# Editing a nanobody against a META domain protein

Our target was a META domain-containing protein from Aliiroseovarius sp., possibly a single domain of it: MKYSNNIVAVFFLPLALAACTPDESLTAFVPPGSTWTLIEMNGEPVRFDTTLTFPEPGRIEGQAVCNRYSAAQTAPYPWFDAEDFVATKMACDGLADEQAYFDTLASIAFSEVSGPSLALSGESGEELIFALQ

Our starting binder was this nanobody: QVKLEESGGGLVQAGGSLRLSCAASGRTISGFPFGWFRQTPGKERELVAAISSLRGLAHYADSVKGRFTISRDNAKSTVYLQMNSLKPEDTAVYYCAAYDMSTSSLYWGPGTQVTVSS

Computed backbone of the complex, before any changes:
């Protein structure tokens, strides 16, 4: 990942808001429009369906066991920090697995993209492994 | 609130080694993931290595895997980058960075120059 050292360019134009800072978040390091399927949580293969997507810079979304979810993710790669978490409020069989996924996701601090593999890891040994669909 | 200061840069021959240090002050570093980044003139800053705060899990850019090692000593509030088998393309300003997850704040050091002569 490359960080622009936004050396302060002389600011002269009122029109600057649409001019882009480079996206430094994980979104910039995955294929555009890609969907990632959870295959392992905390060292164990998962037996439930959960996805992760990157719809725009600084944002993640997905479908967990019962609910769709979204969060802000503006930390620069390789750091990862899901914030402002929101999910729909449906109950279904497997809600406990969904809660475990959300709890694990909230504890993630690092990301690593390696071809079709995406690993998210936390400070206490939390781990989510995704495969590109 | 966190201040970072790199040291250990300098001029070295290709094939040589350097060890960079990043001293942190202001708050204890035990809760912070750290990273080393580098930048050459006219290019964007790029990740070199990152390390988790508690377990010492490390991530490396492909270009440095097997040659560089990141480590931390939380008791001394210091993060290290051991750079072995240096190449001219490793020439850059090396920056230490810390990410405070509790405030979503990114802190940078002023950088240290590494120059690898052929």
């Amino acid at each position: 990942m490359k960080y622009s050292n936004n050396i302060v360019a002389v600011f002269f134009l009122p029109l600057a808001l649409a001019a882009c800072t480079p996206d430094e978040s994980l979104t910039a390091f995955v294929p555009p429009g890609s969907t990632w399927t959870l295959i392992e949580m905390n060292g164990e293969p998962v037996r439930f369906d959960t996805t992760l997507t990157f719809p725009e810079p600084g944002r993640i979304e997905g479908q967990a066991v019962c609910n769709r979810y979204s969060a802000a993710q503006t930390a620069p790669y390789p750091w990862f920090d899901a914030e402002d978490f929101v999910a729909t409020k449906m109950a279904c069989d497997g809600l406990a697995d969904e809660q475990a996924y959300f709890d694990t996701l909230a504890s993630i601090a690092f990301s690593e993209v390696s071809g079709p593999s995406l690993a998210l890891s936390g400070e206490s040994g939390e781990e989510l492994i995704f495969a590109l669909q | 609130q966190v201040k970072l200061e790199e040291s250990g840069g300098g001029l070295v021959q290709a094939g040589g080694s350097l060890r960079l240090s990043c001293a942190a002050s202001g708050r204890t570093i035990s809760g912070f993931p750290f990273g080393w980044f580098r930048q050459t003139p006219g290019k964007e800053r790029e990740l070199v290595a990152a390390i988790s705060s508690l377990r010492g899990l490390a991530h490396y850019a492909d270009s440095v895997k097997g040659r560089f090692t990141i480590s931390r000593d939380n008791a001394k509030s210091t993060v290290y980058l051991q750079m072995n088998s240096l190449k001219p393309e490793d020439t850059a300003v090396y920056y230490c960075a810390a990410y405070d997850m509790s405030t979503s704040s990114l802190y940078w050091g002023p950088g240290t120059q590494v120059t690898v002569s052929s």

Every structure and binding effect here came from computation, with nothing measured. Residues are numbered sequentially along each chain, without an antibody scheme.

The site combined a target loop, including P78, W79 and the acidic D81 and E83, with F110 on a strand and E123 and S124 on another loop. The binder's CDR1, CDR3 and framework met the first loop, while CDR2 reached toward F110 and E123.

## Round 1: L54→G/L57→A

Against the starting design, the predicted outcome of L54→G/L57→A was a wash. Binder L54 had packed against target E123, with a backbone hydrogen bond, while L57 grazed F110. The variant could not be placed reliably, and the start remained the running best.

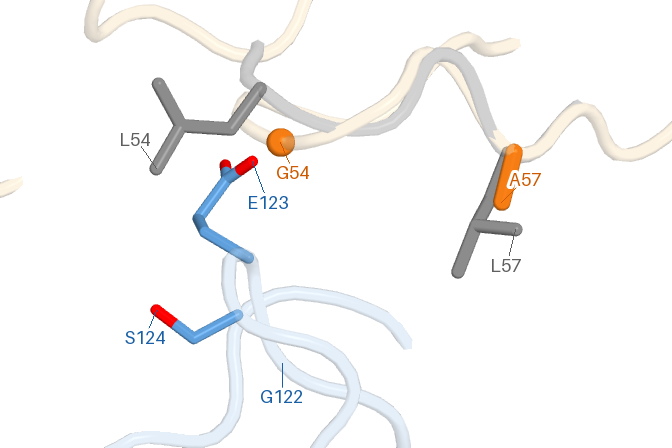
L54→G/L57→A overlaid on the earlier pose near target G122, E123 and S124, with old side chains gray, new ones orange and the target blue. Throughout, dashed lines are the polar contacts of just the one model drawn; the text counts only contacts that most of the models share.

## Round 2: G35→R/S104→L

G35→R/S104→L compromised predicted affinity. Leucine could not repeat binder S104's hydrogen bond to target E83, and arginine may have crowded W79. The pose was uncertain, so both reasons are inferences.

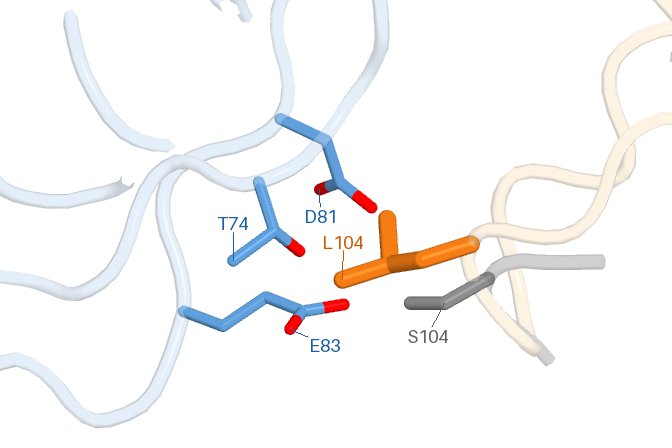
S104→L overlaid on the earlier pose near target T74, D81 and E83.

## Round 3: S52→T/S53→G

I read S52→T/S53→G as a loss for predicted binding. Binder S52 had rested on target F110, and S53 had hydrogen-bonded to E123. Losing the S53 hydroxyl may have mattered here, though no dependable pose emerged.

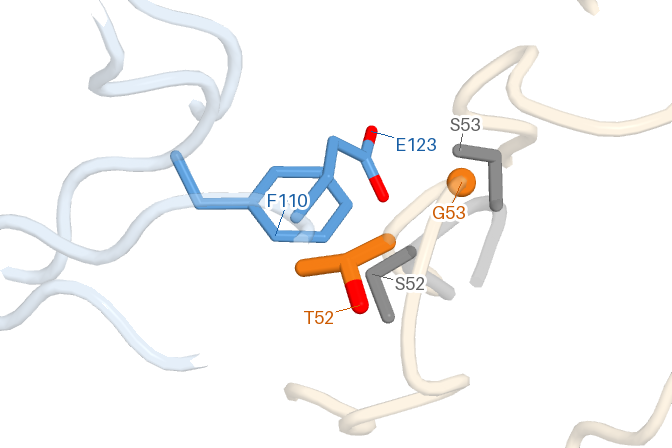
S52→T/S53→G overlaid on the earlier pose near target F110 and E123.

## Round 4: P33→G/L54→F

Per the model, P33→G/L54→F probably left affinity unchanged. Binder P33 in CDR1 had lain against target W79, and L54 against E123. Where the replacements sat was unclear, and neither was kept.

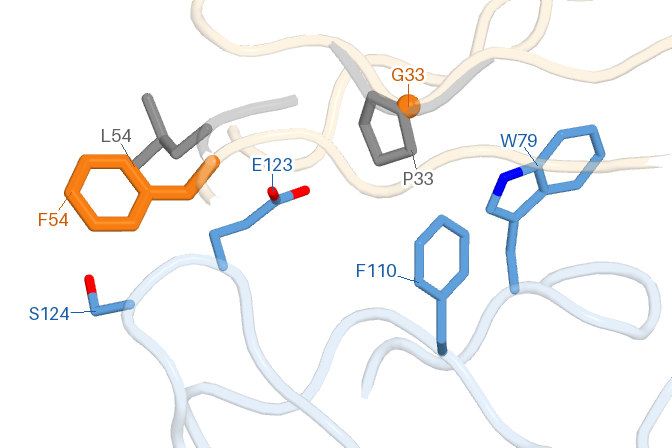
P33→G/L54→F overlaid on the earlier pose near target W79, F110, E123 and S124.

## Round 5: P33→V/G35→S

With P33→V/G35→S, binding was expected to be poorer. Both binder positions had bordered target W79. Without a trustworthy pose, I can only suggest that even serine took up too much room at 35.

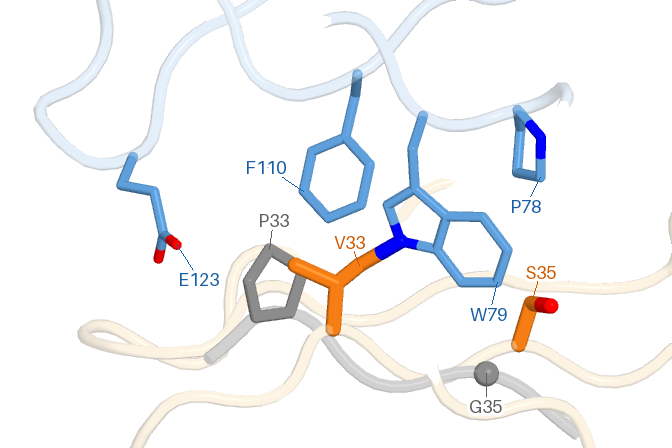
P33→V/G35→S with target P78, W79, F110 and E123.

## Round 6: S52→N/Y99→F

Following S52→N/Y99→F, the binder was predicted to bind more weakly. Its CDR3 residue Y99 had packed on target A75, W79 and D81, hydrogen-bonding to D81. Phenylalanine lacks the hydroxyl, but asparagine beside F110 could equally have been responsible, and the pose was unresolved.

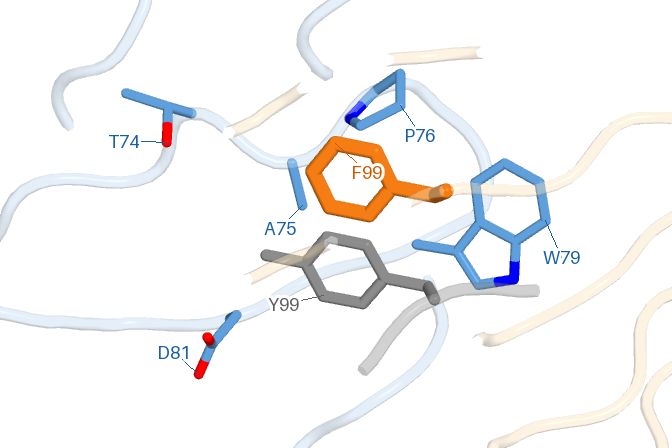
Y99→F with target T74, A75, P76, W79 and D81.

## Round 7: P33→N/L54→G

For P33→N/L54→G, the predicted outcome was a gain, giving a new running best. Binder N33 packed on target W79 as proline had, while G54 only brushed E123. These contacts did not explain the gain. L54→G had been part of a neutral pair in round 1, which hinted at asparagine or the combination.

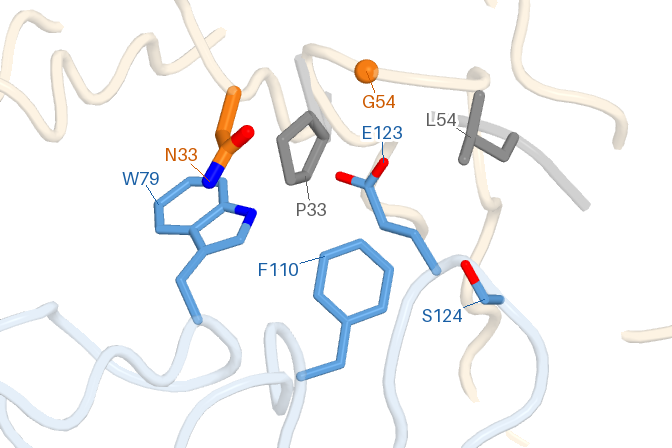
P33→N/L54→G with target W79, F110, E123 and S124.

## Round 8: A50→M/Y99→M

A50→M/Y99→M severely compromised computed affinity. Binder A50 had nestled against target P78, W79 and F110, and Y99 against A75, P76 and W79. No reliable pose remained. Methionine may have been too long for the first spot and too flexible to replace a flat ring in the second.

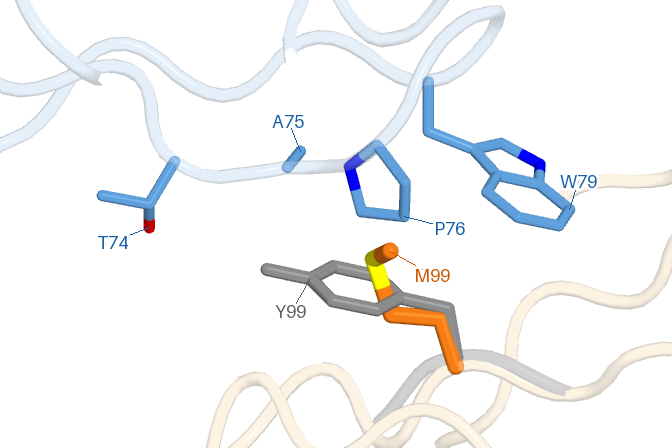
Y99→M overlaid on the earlier pose near target T74, A75, P76 and W79.

## Round 9: N33→F/F34→I

As I see it, N33→F/F34→I was a loss for modelled binding. Binder N33 had packed on target W79, with F34 at its fringe. A bulky ring at 33 may have fitted badly, but the pose was too uncertain to say.

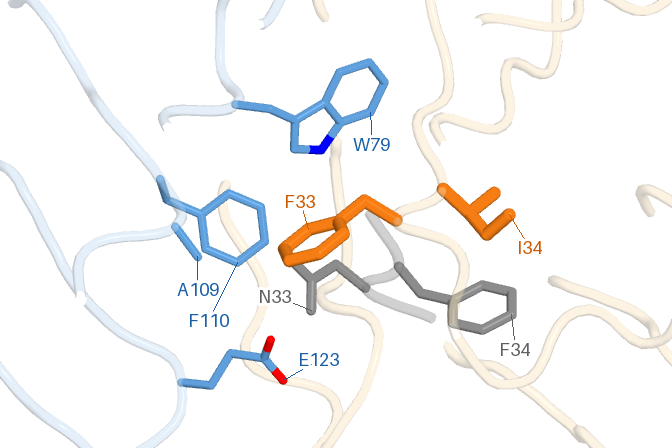
N33→F/F34→I with target W79, A109, F110 and E123.

## Round 10: L57→A/M101→K

The model suggested that L57→A/M101→K boosted affinity, and both edits were carried forward. In CDR3, M101 had merely packed on target D81, whereas lysine formed salt bridges with D81 and E83, a natural match for that acidic patch. In CDR2, A57 now packed on E123, and R55 gained a hydrogen bond to S124, so either edit could have contributed.

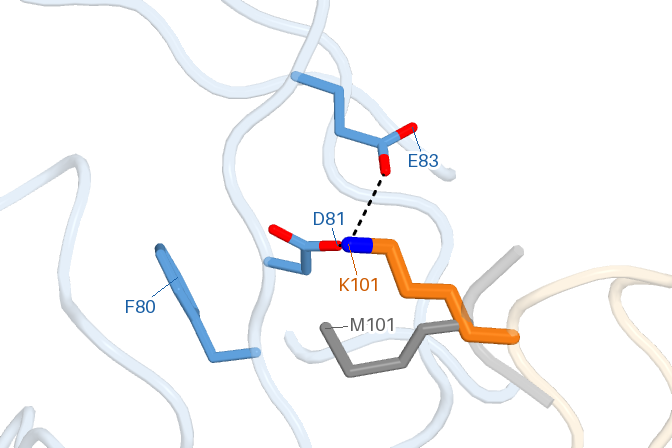
M101→K with target F80, D81 and E83.

## Round 11: S52→T/R55→G

With S52→T/R55→G, binding was expected to be comparable. Binder T52 preserved serine's packing on target F110 and E123 and its hydrogen bond to E123. G55 gave up arginine's contacts with E123 and S124, so these were perhaps dispensable, or offset by threonine. The running best stood.

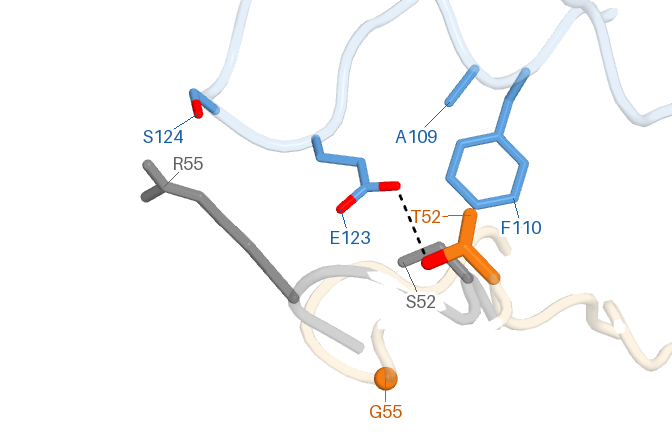
S52→T/R55→G with target A109, F110, E123 and S124.

## Round 12: F34→L/R55→K

After F34→L/R55→K, the binder was predicted to bind more strongly, and this became the running best. Its L34 still only skimmed target W79, and K55 retained arginine's positive charge and contacts with E123 and S124. Binder G56 added a backbone hydrogen bond to E123, and K101 packed on E83, suggesting a subtly closer fit.

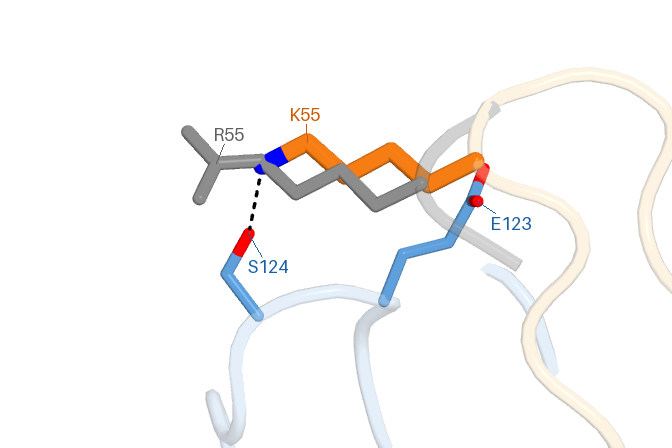
R55→K with target E123 and S124.

## Round 13: K55→T/G56→R

Relative to the running best, K55→T/G56→R came out as a predicted loss. Binder T55 lost the hydrogen bonds to target E123 and S124, and R56 held no lasting contact. Since round 11 had tolerated shedding the contacts at 55, replacing the flexible G56 may have been the larger problem.

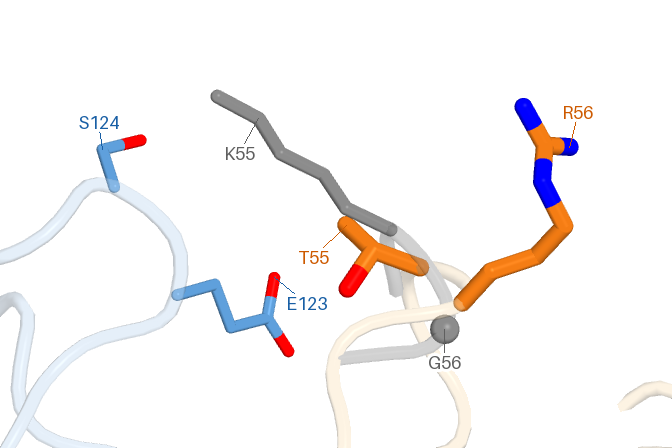
K55→T/G56→R with target E123 and S124.

## Round 14: N33→I/S52→V

N33→I/S52→V sharply reduced predicted affinity and left no credible pose. Valine resembles threonine in shape but lacks the hydroxyl that presumably bonded binder position 52 to target E123. Isoleucine also put another branched hydrocarbon at 33, beside W79, so the blame could not be divided.

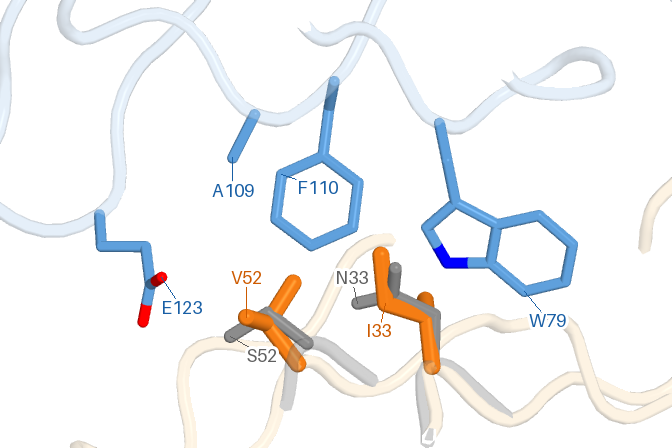
N33→I/S52→V overlaid on the earlier pose near target W79, A109, F110 and E123.

## Round 15: G54→K/Y99→M

To my eye, G54→K/Y99→M was a large loss for computed binding. Binder K54 hardly reached target E123, despite its opposite charge. M99 touched the same residues as tyrosine, and S104 gained a hydrogen bond to T74. However, S52 packing and the G56 bond to E123 disappeared, as did K101 packing on E83. Touching the same neighbors may not have replaced an aromatic ring's fit.

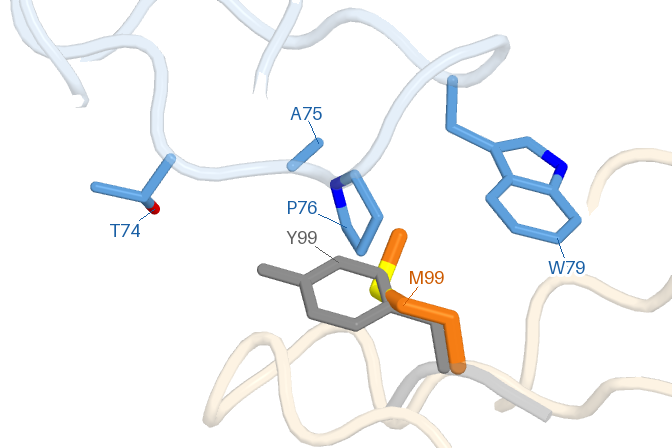
Y99→M with target T74, A75, P76 and W79.

## Round 16: G35→F/G56→A

Per the model, G35→F/G56→A probably lowered affinity a great deal. Binder G35 had lain just beside target W79, and G56 had bonded to E123 through its backbone. The variant had no convincing pose; crowding at 35 and a stiffer CDR2 were both plausible causes.

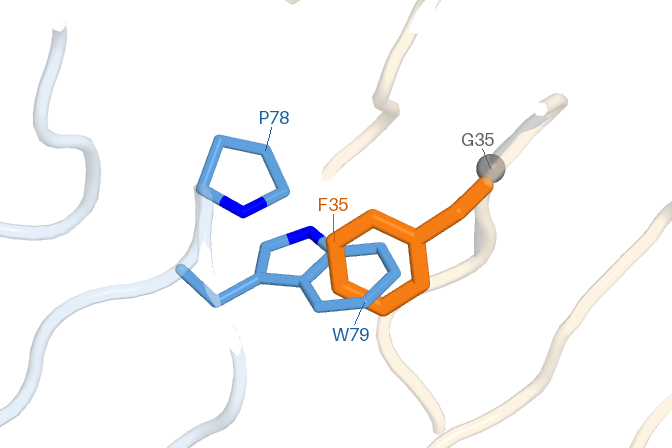
G35→F overlaid on the earlier pose near target P78 and W79.

## Round 17: L34→V/G54→Y

With L34→V/G54→Y, poorer binding was expected. Binder V34 stayed marginal to target W79, and Y54 gained packing on E123, but A50 lost its contact with F110. The new contact may have come at the expense of fit elsewhere.

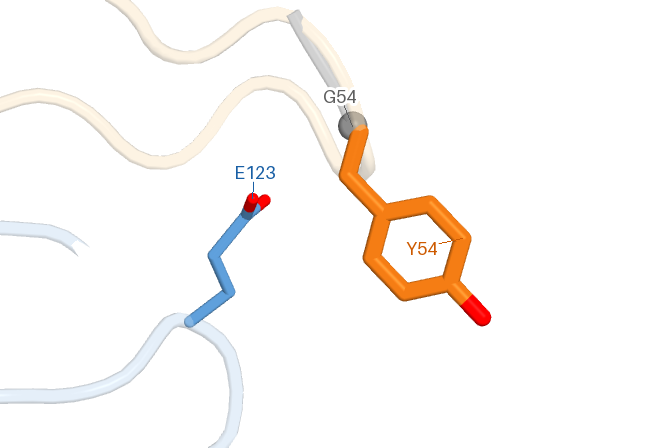
G54→Y with target E123.

## Round 18: S52→T/S53→G

Following S52→T/S53→G, the binder was predicted to bind more strongly, and both edits were kept. Its T52 maintained the contacts with target F110 and E123, while position 53 made no steady contact before or after. The G56 bond to E123 and K101 packing on E83 were lost, so contacts did not explain the gain. This same pair had hurt in round 3, when S53 still bonded to E123; by now, that hydroxyl was apparently expendable.

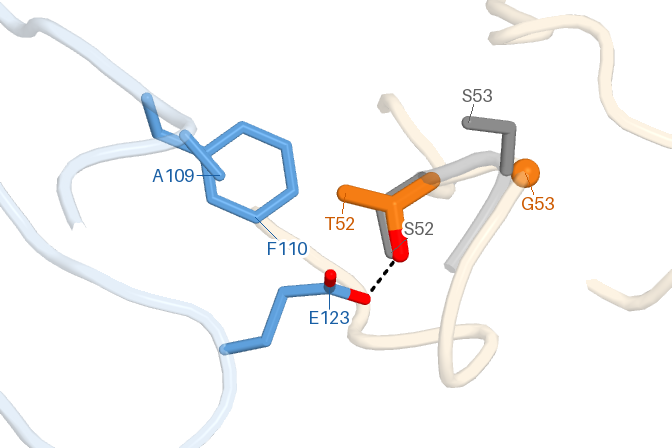
S52→T/S53→G with target A109, F110 and E123.

## What the predictions favor

The best design overall came from round 18: QVKLEESGGGLVQAGGSLRLSCAASGRTISGFNLGWFRQTPGKERELVAAITGGKGAAHYADSVKGRFTISRDNAKSTVYLQMNSLKPEDTAVYYCAAYDKSTSSLYWGPGTQVTVSS

It carried P33→N/F34→L/S52→T/S53→G/L54→G/R55→K/L57→A/M101→K. Its predicted binding was far better than the start's, with moderate confidence in the interface.

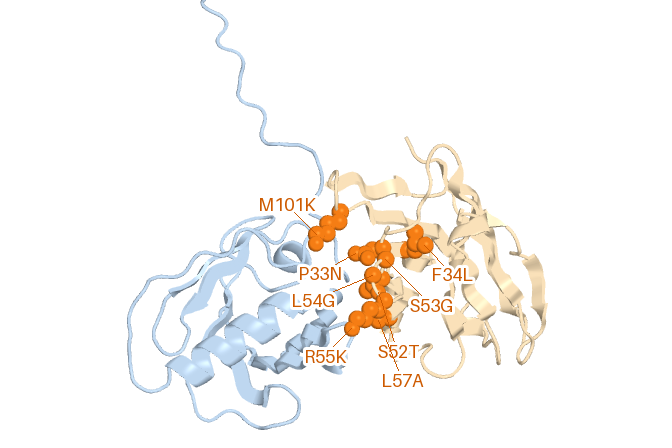
The final complex, with the target pale blue, the binder pale orange and changed side chains as orange spheres.

Because edits came in pairs, preferences at single positions remain inferences. Around target P76, P78, W79 and F110, the predictions favored close packing from binder N33, a small A50 and an aromatic Y99, supported by F37, L47, H59 and L106. The acidic D81 and E83 suited a lysine at binder position 101. Target E123 and S124 suited a CDR2 with a small hydroxyl-bearing residue at 52, lysine at 55, alanine at 57 and glycines at 54 and 56, plus 53 once its hydrogen bond was gone.

The predictions argued against any side chain at binder position 35, bulky or branched hydrophobic residues at 33, methionine at 99, replacing G56, and giving up the hydroxyl at 52.